Interviewer: How does a small helical protein grip a surface where a few nonpolar side chains lie among histidines and charged groups? It has to cover the greasy parts without leaving polar groups stranded. Here the surface belongs to an Smr domain-containing protein from Chloroflexota, and the design is a 69-residue minibinder.

Target: MYDNGRGQADELRLRHLTVDEALPLLDRFLHDAYVDGLTHARIIHGKGTGTLRETVRRELKKHPLVKSFRPGQNREGGEGVTVVEFTES

Starting binder: MSEAERQRKIRKLREIYPLASASYEEYQRKLAAVDPGEHEEIREILDALGFLKDYLAKVAGLIAELEAM

Predicted complex (target, then binder):
């Protein structure tokens, strides 16, 4: 279970950011979450035009700490959220 | 930051480096094997290689910084 009651530790909010603003934050967040020992995290990018969502997912696909990712389920925020599973070392 | 926390972070970064290095090598092998007509796949592989090279440099820099504290 990745929800530990510390929403900001396992959650990154990227809504309304440009791609240039979002990518450095995503990189820092993935690093910090992995170093802190989290197994899962949530990226809140929104639906919008889909540009930010697609950019986030493209980044996750090439990221060495990411084992897998999937869209959020309904109670997780749906298509506006991507759920990340971190790799084991 | 405590000494124990610093050492834990160094240990995690040292675990990260070979993961990223292995991923970089895998993308190098993908590039060598890709059909030259697969233009989108080639672009994705080159993008991943550039990202991973920068990422490895950042991780190495962070390790050096923490070890110097």

Designer: Every structure and every effect on binding here is predicted by a computer model, not measured.

Interviewer: The first trial puts glutamine in place of Phe51, on the binder's second helix, where the ring rests against target Lys62 and His63. Tag the prediction: better, worse or tie.

Designer: Better, so this becomes the incumbent, the design that further swaps build on. Gln51 only grazes target Lys62, which loses its salt bridge to binder Asp47. However, binder Glu15 and Tyr55 gain hydrogen bonds to target Tyr34 and His31 respectively, so the benefit may be indirect.

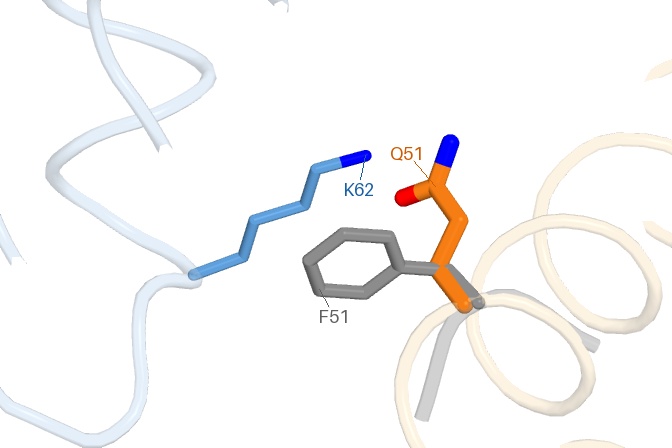
Glutamine in place of Phe51 near target Lys62, with the old side chain overlaid in gray, the new one orange and the target's residues blue. Each close-up shows one of several predicted models, with close polar atoms joined by dashes; the description keeps to bonds found in a majority of the models.

Interviewer: Serine goes in place of Tyr27, which brushes target Lys62 from the first helix, and tyrosine in place of Lys58, which has no steady contact from the second. Is that predicted to be deleterious?

Designer: Yes, severely. The binder can't be placed with confidence, and neither swap can be blamed alone.

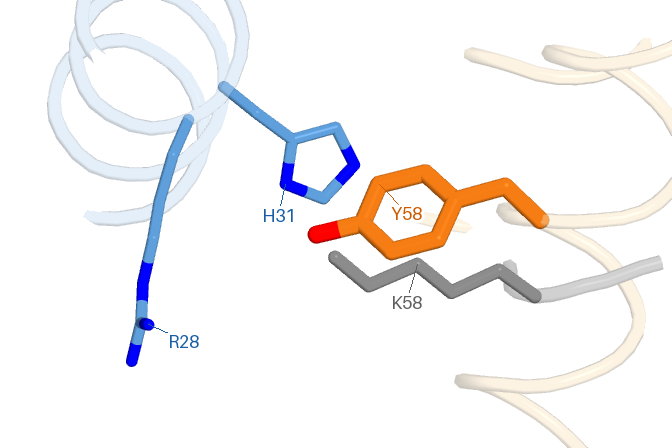
Tyrosine in place of Lys58, with target Arg28 and His31.

Interviewer: Does predicted binding get worse or better with lysine in place of Tyr24, a first-helix residue with no lasting target contact?

Designer: Worse, most likely. The lysine finds no partner either, yet the binder docks differently. The contacts don't explain why.

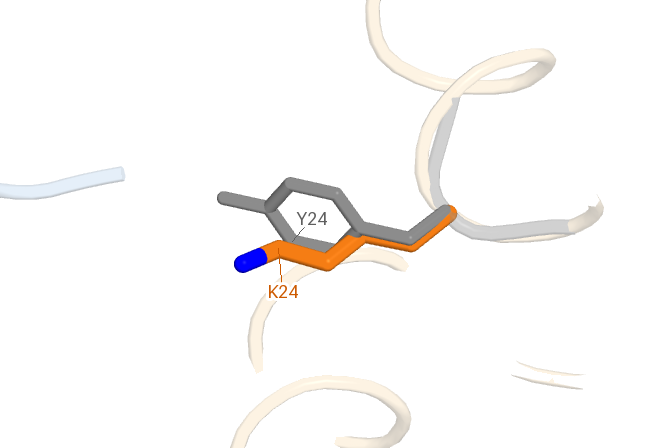
Lysine in place of Tyr24, with no target residue near enough to draw.

Interviewer: Take methionine in place of Glu15 and isoleucine in place of Val59. Glu15, on the first helix, hydrogen-bonds to target Tyr34 and Ser89; Val59, on the second, has no regular partner. An upgrade over the incumbent?

Designer: No, a large predicted downgrade, with no reliable pose. Methionine can't reproduce those hydrogen bonds, which may matter, but the swaps came together.

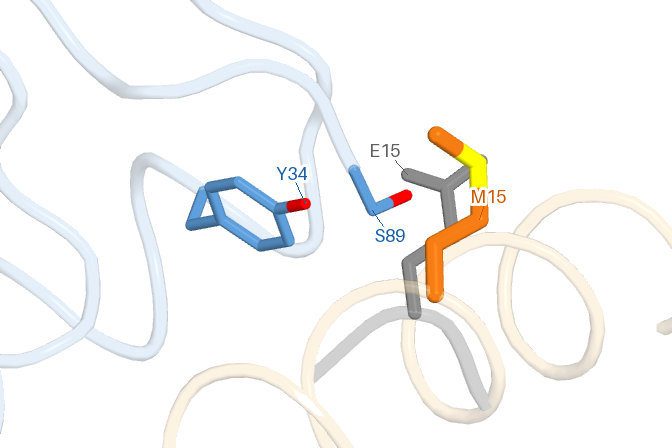
Methionine in place of Glu15, overlaid on the earlier pose beside target Tyr34 and Ser89.

Interviewer: Now asparagine in place of Leu13, which skims target His31 and Val35 from the first helix, and phenylalanine in place of Leu52, which meets target Pro64 from the second. Better, worse or tie?

Designer: Far worse, as modelled. The binder sits differently, with Phe52 against target Asp27 and Asn13 making no steady contact. Either the added bulk or the lost nonpolar surface could be responsible.

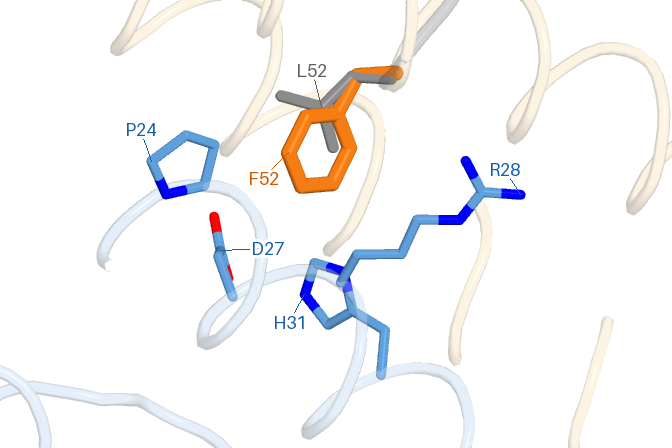
Phenylalanine in place of Leu52, with target Pro24, Asp27, Arg28 and His31.

Interviewer: This trial has valine in place of Ile16, which nestles against target Tyr34 and Leu65 from the first helix, and aspartate in place of Glu44, unengaged on the second. Does it harm binding?

Designer: Yes, it's predicted to. The pose shifts: Val16 keeps those partners and adds target His31 and Val35, while Asp44 lies near the like charge of target Asp20. Binder Lys9 gains a salt bridge to target Asp36, but binder Glu15, Leu19 and Ala20 lose their packing against the target's loops. The shorter side chain and charge repulsion are both plausible causes.

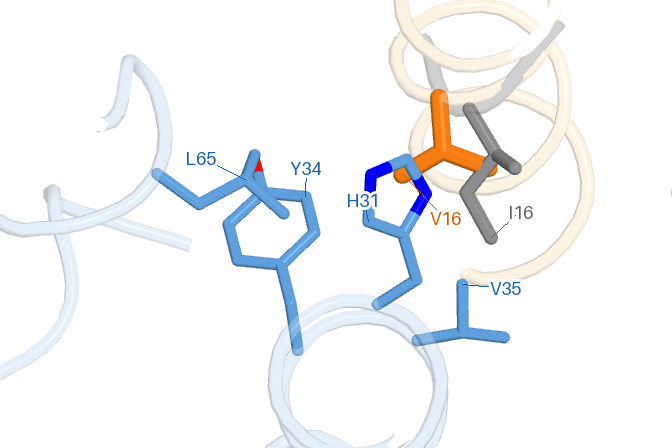
Valine in place of Ile16, with target His31, Tyr34, Val35 and Leu65.

Interviewer: What about threonine in place of Leu13, at the edge of target His31 and Val35, plus glutamine in place of the unpartnered Val59? Is the prediction worse or better?

Designer: Most likely neither, so the incumbent stays. Thr13 keeps the same faint contacts, and Gln59 just reaches target His31. Binder Tyr55 trades target His31 for His63, and binder Lys9 pairs with target Asp36, so gains and losses may cancel.

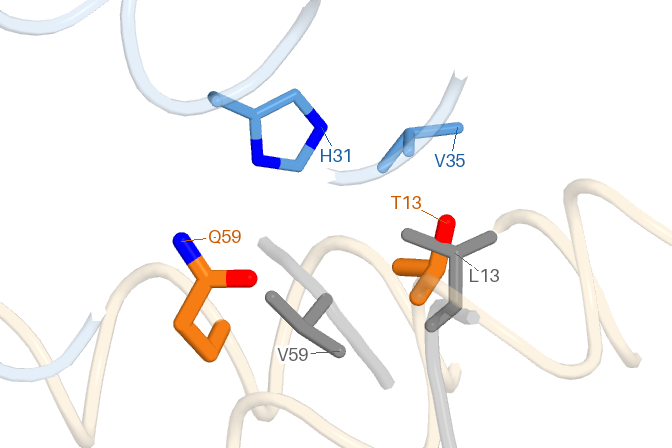
Threonine in place of Leu13 and glutamine in place of Val59, with target His31 and Val35.

Interviewer: Is methionine in place of Ile16, the residue against target Tyr34 and Leu65, an upgrade?

Designer: No, a steep computed downgrade, and no convincing pose emerges. Both residues are nonpolar, so shape probably matters: a long, flexible chain may fit poorly where branched isoleucine sits.

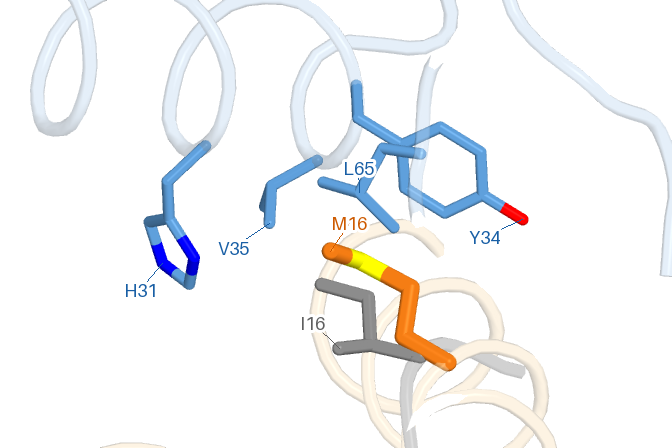
Methionine in place of Ile16, overlaid on the earlier pose with target His31, Tyr34, Val35 and Leu65.

Interviewer: Next come phenylalanine in place of Lys12, which lies along target Tyr34 and Val35 from the first helix, and aspartate in place of Lys58, which has no steady partner. Which tag applies?

Designer: Worse, by a wide predicted margin, with the placement uncertain. The pair removes two positive charges and adds a ring and an acid, effects this trial can't separate.

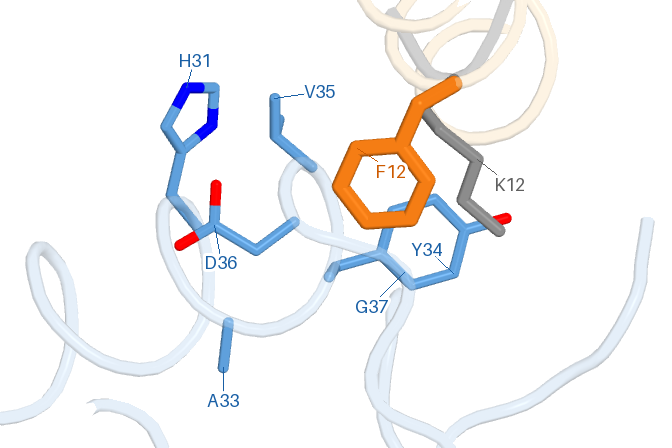
Phenylalanine in place of Lys12, overlaid on the earlier pose with target His31, Tyr34, Val35 and Asp36.

Interviewer: Is arginine in place of Lys12, against the same target Tyr34 and Val35, deleterious?

Designer: Yes, strongly so in the prediction. Arg12 keeps both contacts and hydrogen-bonds to the backbone of target Tyr34, but the binder shifts, and its Glu15, Leu19 and Ala20 again lose their loop packing. The charge is unchanged, so the broader tip may be buying a local bond at the expense of the overall fit.

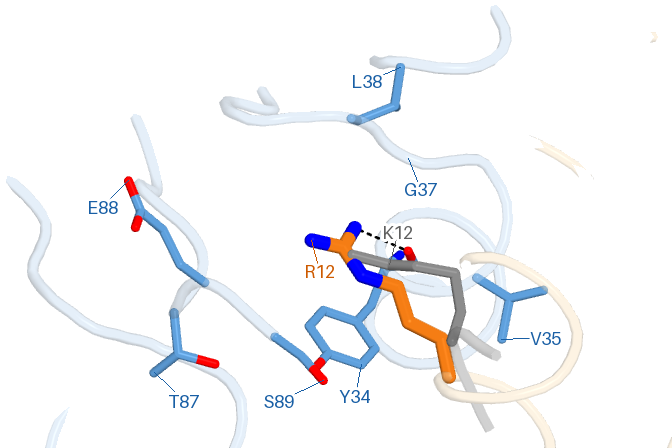
Arginine in place of Lys12, with target residues including Tyr34, Val35 and Ser89.

Interviewer: With glutamate in place of Tyr27, which lightly touches target Lys62, does modelled binding get worse or better?

Designer: Most likely neither, and the swap isn't kept. Glu27 forms no lasting contact despite the opposite charge, suggesting this position is peripheral.

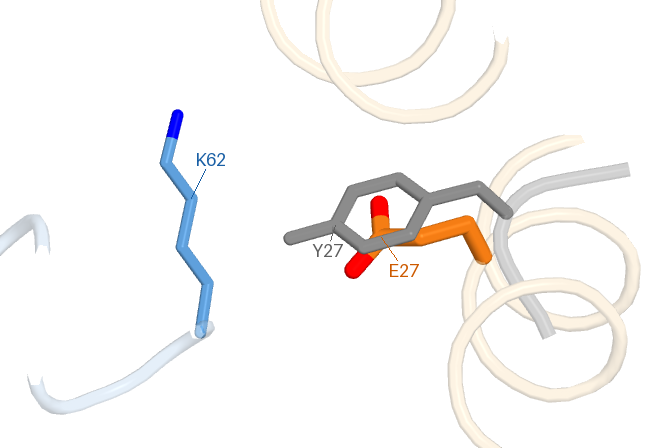
Glutamate in place of Tyr27, with target Lys62.

Interviewer: Does tyrosine in place of Glu15, the hydrogen-bond partner of target Tyr34 and Ser89, upgrade the incumbent?

Designer: No, it's a major predicted downgrade without a dependable pose. Like methionine earlier, tyrosine removes the carboxylate, so that group's hydrogen bonds probably help position the helix.

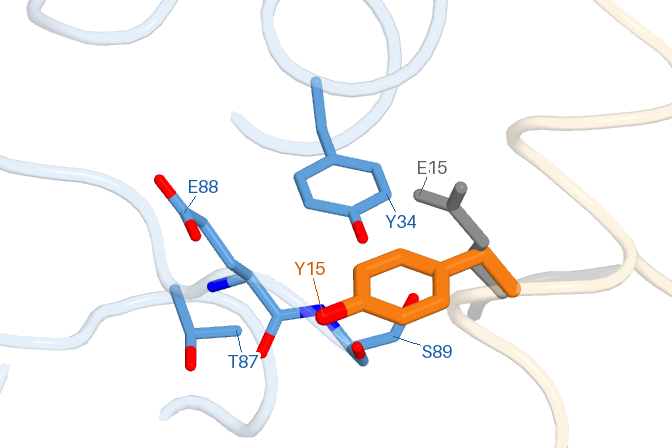
Tyrosine in place of Glu15, overlaid on the earlier pose with target Tyr34, Thr87, Glu88 and Ser89.

Interviewer: Tag tyrosine in place of Ala20, whose methyl group meets target Pro64 from the first helix.

Designer: Much worse, by prediction, and the binder has no clear seat. There is probably too little room for a ring.

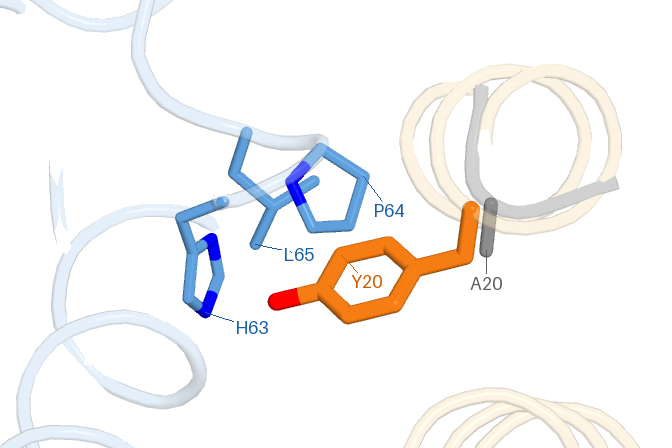
Tyrosine in place of Ala20, overlaid on the earlier pose with target His63, Pro64 and Leu65.

Interviewer: On the second helix, methionine goes in place of the unengaged Lys58, and glutamate in place of Leu62, which grazes target His31. Is that deleterious?

Designer: No, it's predicted to be advantageous, and both swaps enter the incumbent. Both new side chains lie against target His31, and Glu62 also hydrogen-bonds to it and forms a salt bridge with target Arg28. Covering the ring while supplying a polar partner plausibly helps, though neither swap earns separate credit.

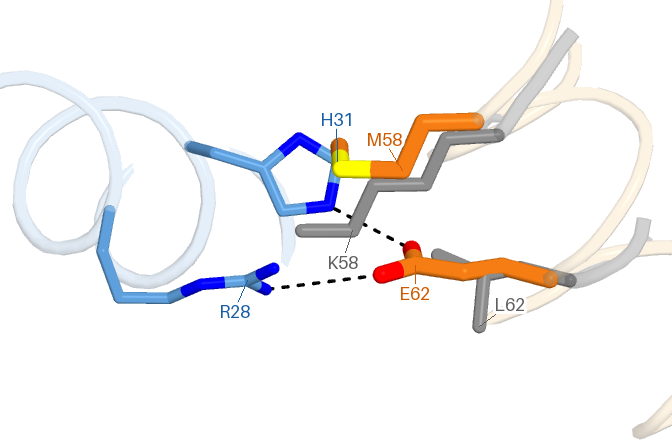
Glutamate in place of Leu62 and methionine in place of Lys58, with target Arg28 and His31.

Interviewer: Binder Leu19, on the first helix, contacts target Tyr34 and Thr87. Is expected binding worse or better with isoleucine in its place?

Designer: Most likely neither, so leucine stays. Ile19 touches target Pro64, Leu65, Thr87 and Ser89, apparently an even exchange of packing.

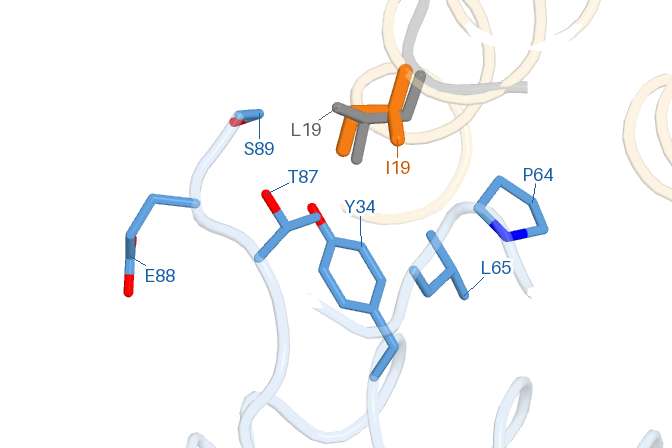
Isoleucine in place of Leu19, with target Tyr34, Pro64, Leu65 and Thr87 through Ser89.

Interviewer: Is phenylalanine in place of Met58, which leans on target His31, an upgrade?

Designer: No, the model sees a sideways move, and methionine remains. Phe58 also covers target His31, while binder Tyr55 loses contact with target Pro64. Either nonpolar side chain seems to serve.

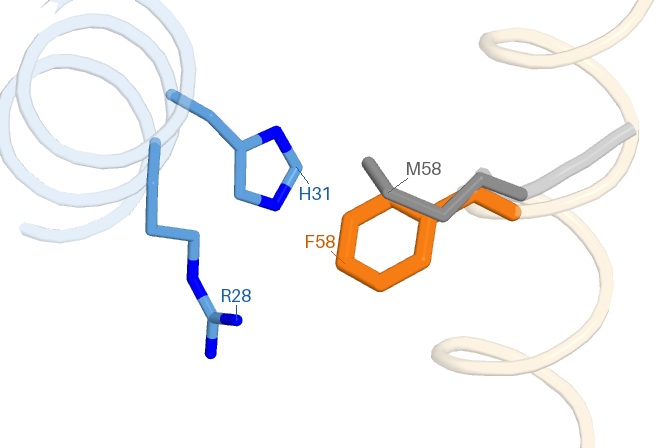
Phenylalanine in place of Met58, with target Arg28 and His31.

Interviewer: Consider lysine in place of Leu19, which contacts target Tyr34 and Thr87, with phenylalanine back in place of Gln51, which now hydrogen-bonds to target Lys62. Better, worse or tie?

Designer: Better, as predicted, and both are kept. Lys19 lies along target Thr87 and hydrogen-bonds to the backbone of target Glu88, a natural use of a carbon chain ending in an amine. Phe51 meets target His63. Binder Arg8 gains a hydrogen bond to the backbone of target Val35, and binder Ala48 settles against target Lys62. Since removing Phe51 helped earlier, either its value depends on context or the lysine outweighs its cost.

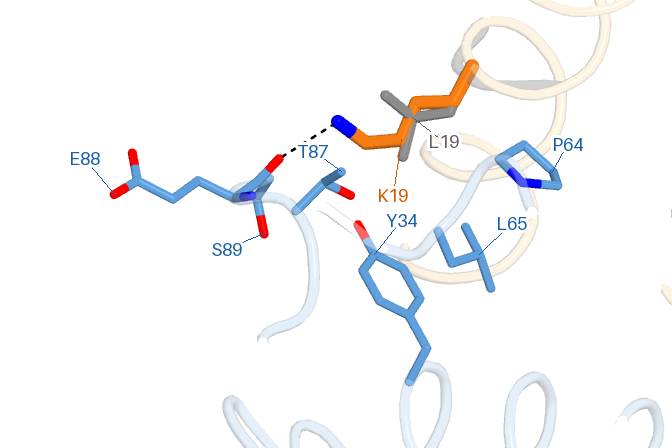
Lysine in place of Leu19, with target Tyr34, Pro64, Leu65 and Thr87 through Ser89.

Interviewer: Which design comes out best overall?

Designer: That one, with a confidently modelled interface and far better predicted binding than the start. It carries lysine in place of Leu19, methionine in place of Lys58 and glutamate in place of Leu62.

Final binder: MSEAERQRKIRKLREIYPKASASYEEYQRKLAAVDPGEHEEIREILDALGFLKDYLAMVAGEIAELEAM

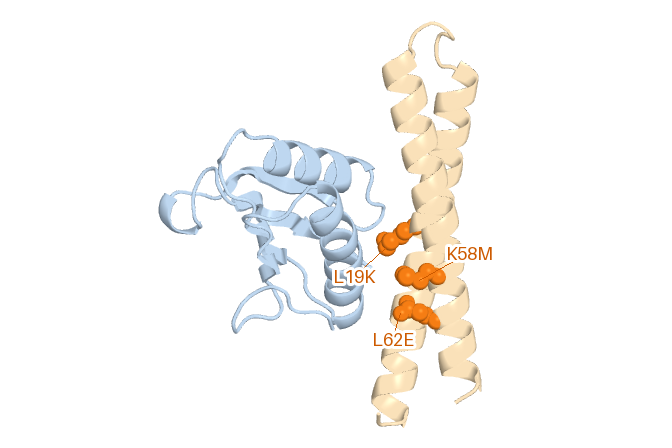
The whole final complex, with the target pale blue, the binder pale orange and side chains that differ from the start as orange spheres.

Interviewer: So what does this target want from a binder?

Designer: The predictions favor a closely fitted first helix. That means Lys12 along target Tyr34 and Val35, branched Ile16 against target Tyr34 and Leu65, and small Ala20 at target Pro64. Toward the target's tail they favor hydrogen bonding, from binder Glu15 to Ser89 and, as part of a paired swap, binder Lys19 to the Glu88 backbone.

On the second helix, the favored design sets Leu52 and Tyr55 against target Pro64. It surrounds target His31 with Tyr55, a nonpolar residue at 58, either methionine or phenylalanine, and a hydrogen-bonding glutamate at 62. Binder position 51 is less settled.

The predictions argue against bulk at binder position 20, losing the carboxylate at 15, and even similar-looking replacements such as arginine at 12 or methionine at 16. Above all, they disfavor gaining a local contact while pulling the first helix away from the target's loops.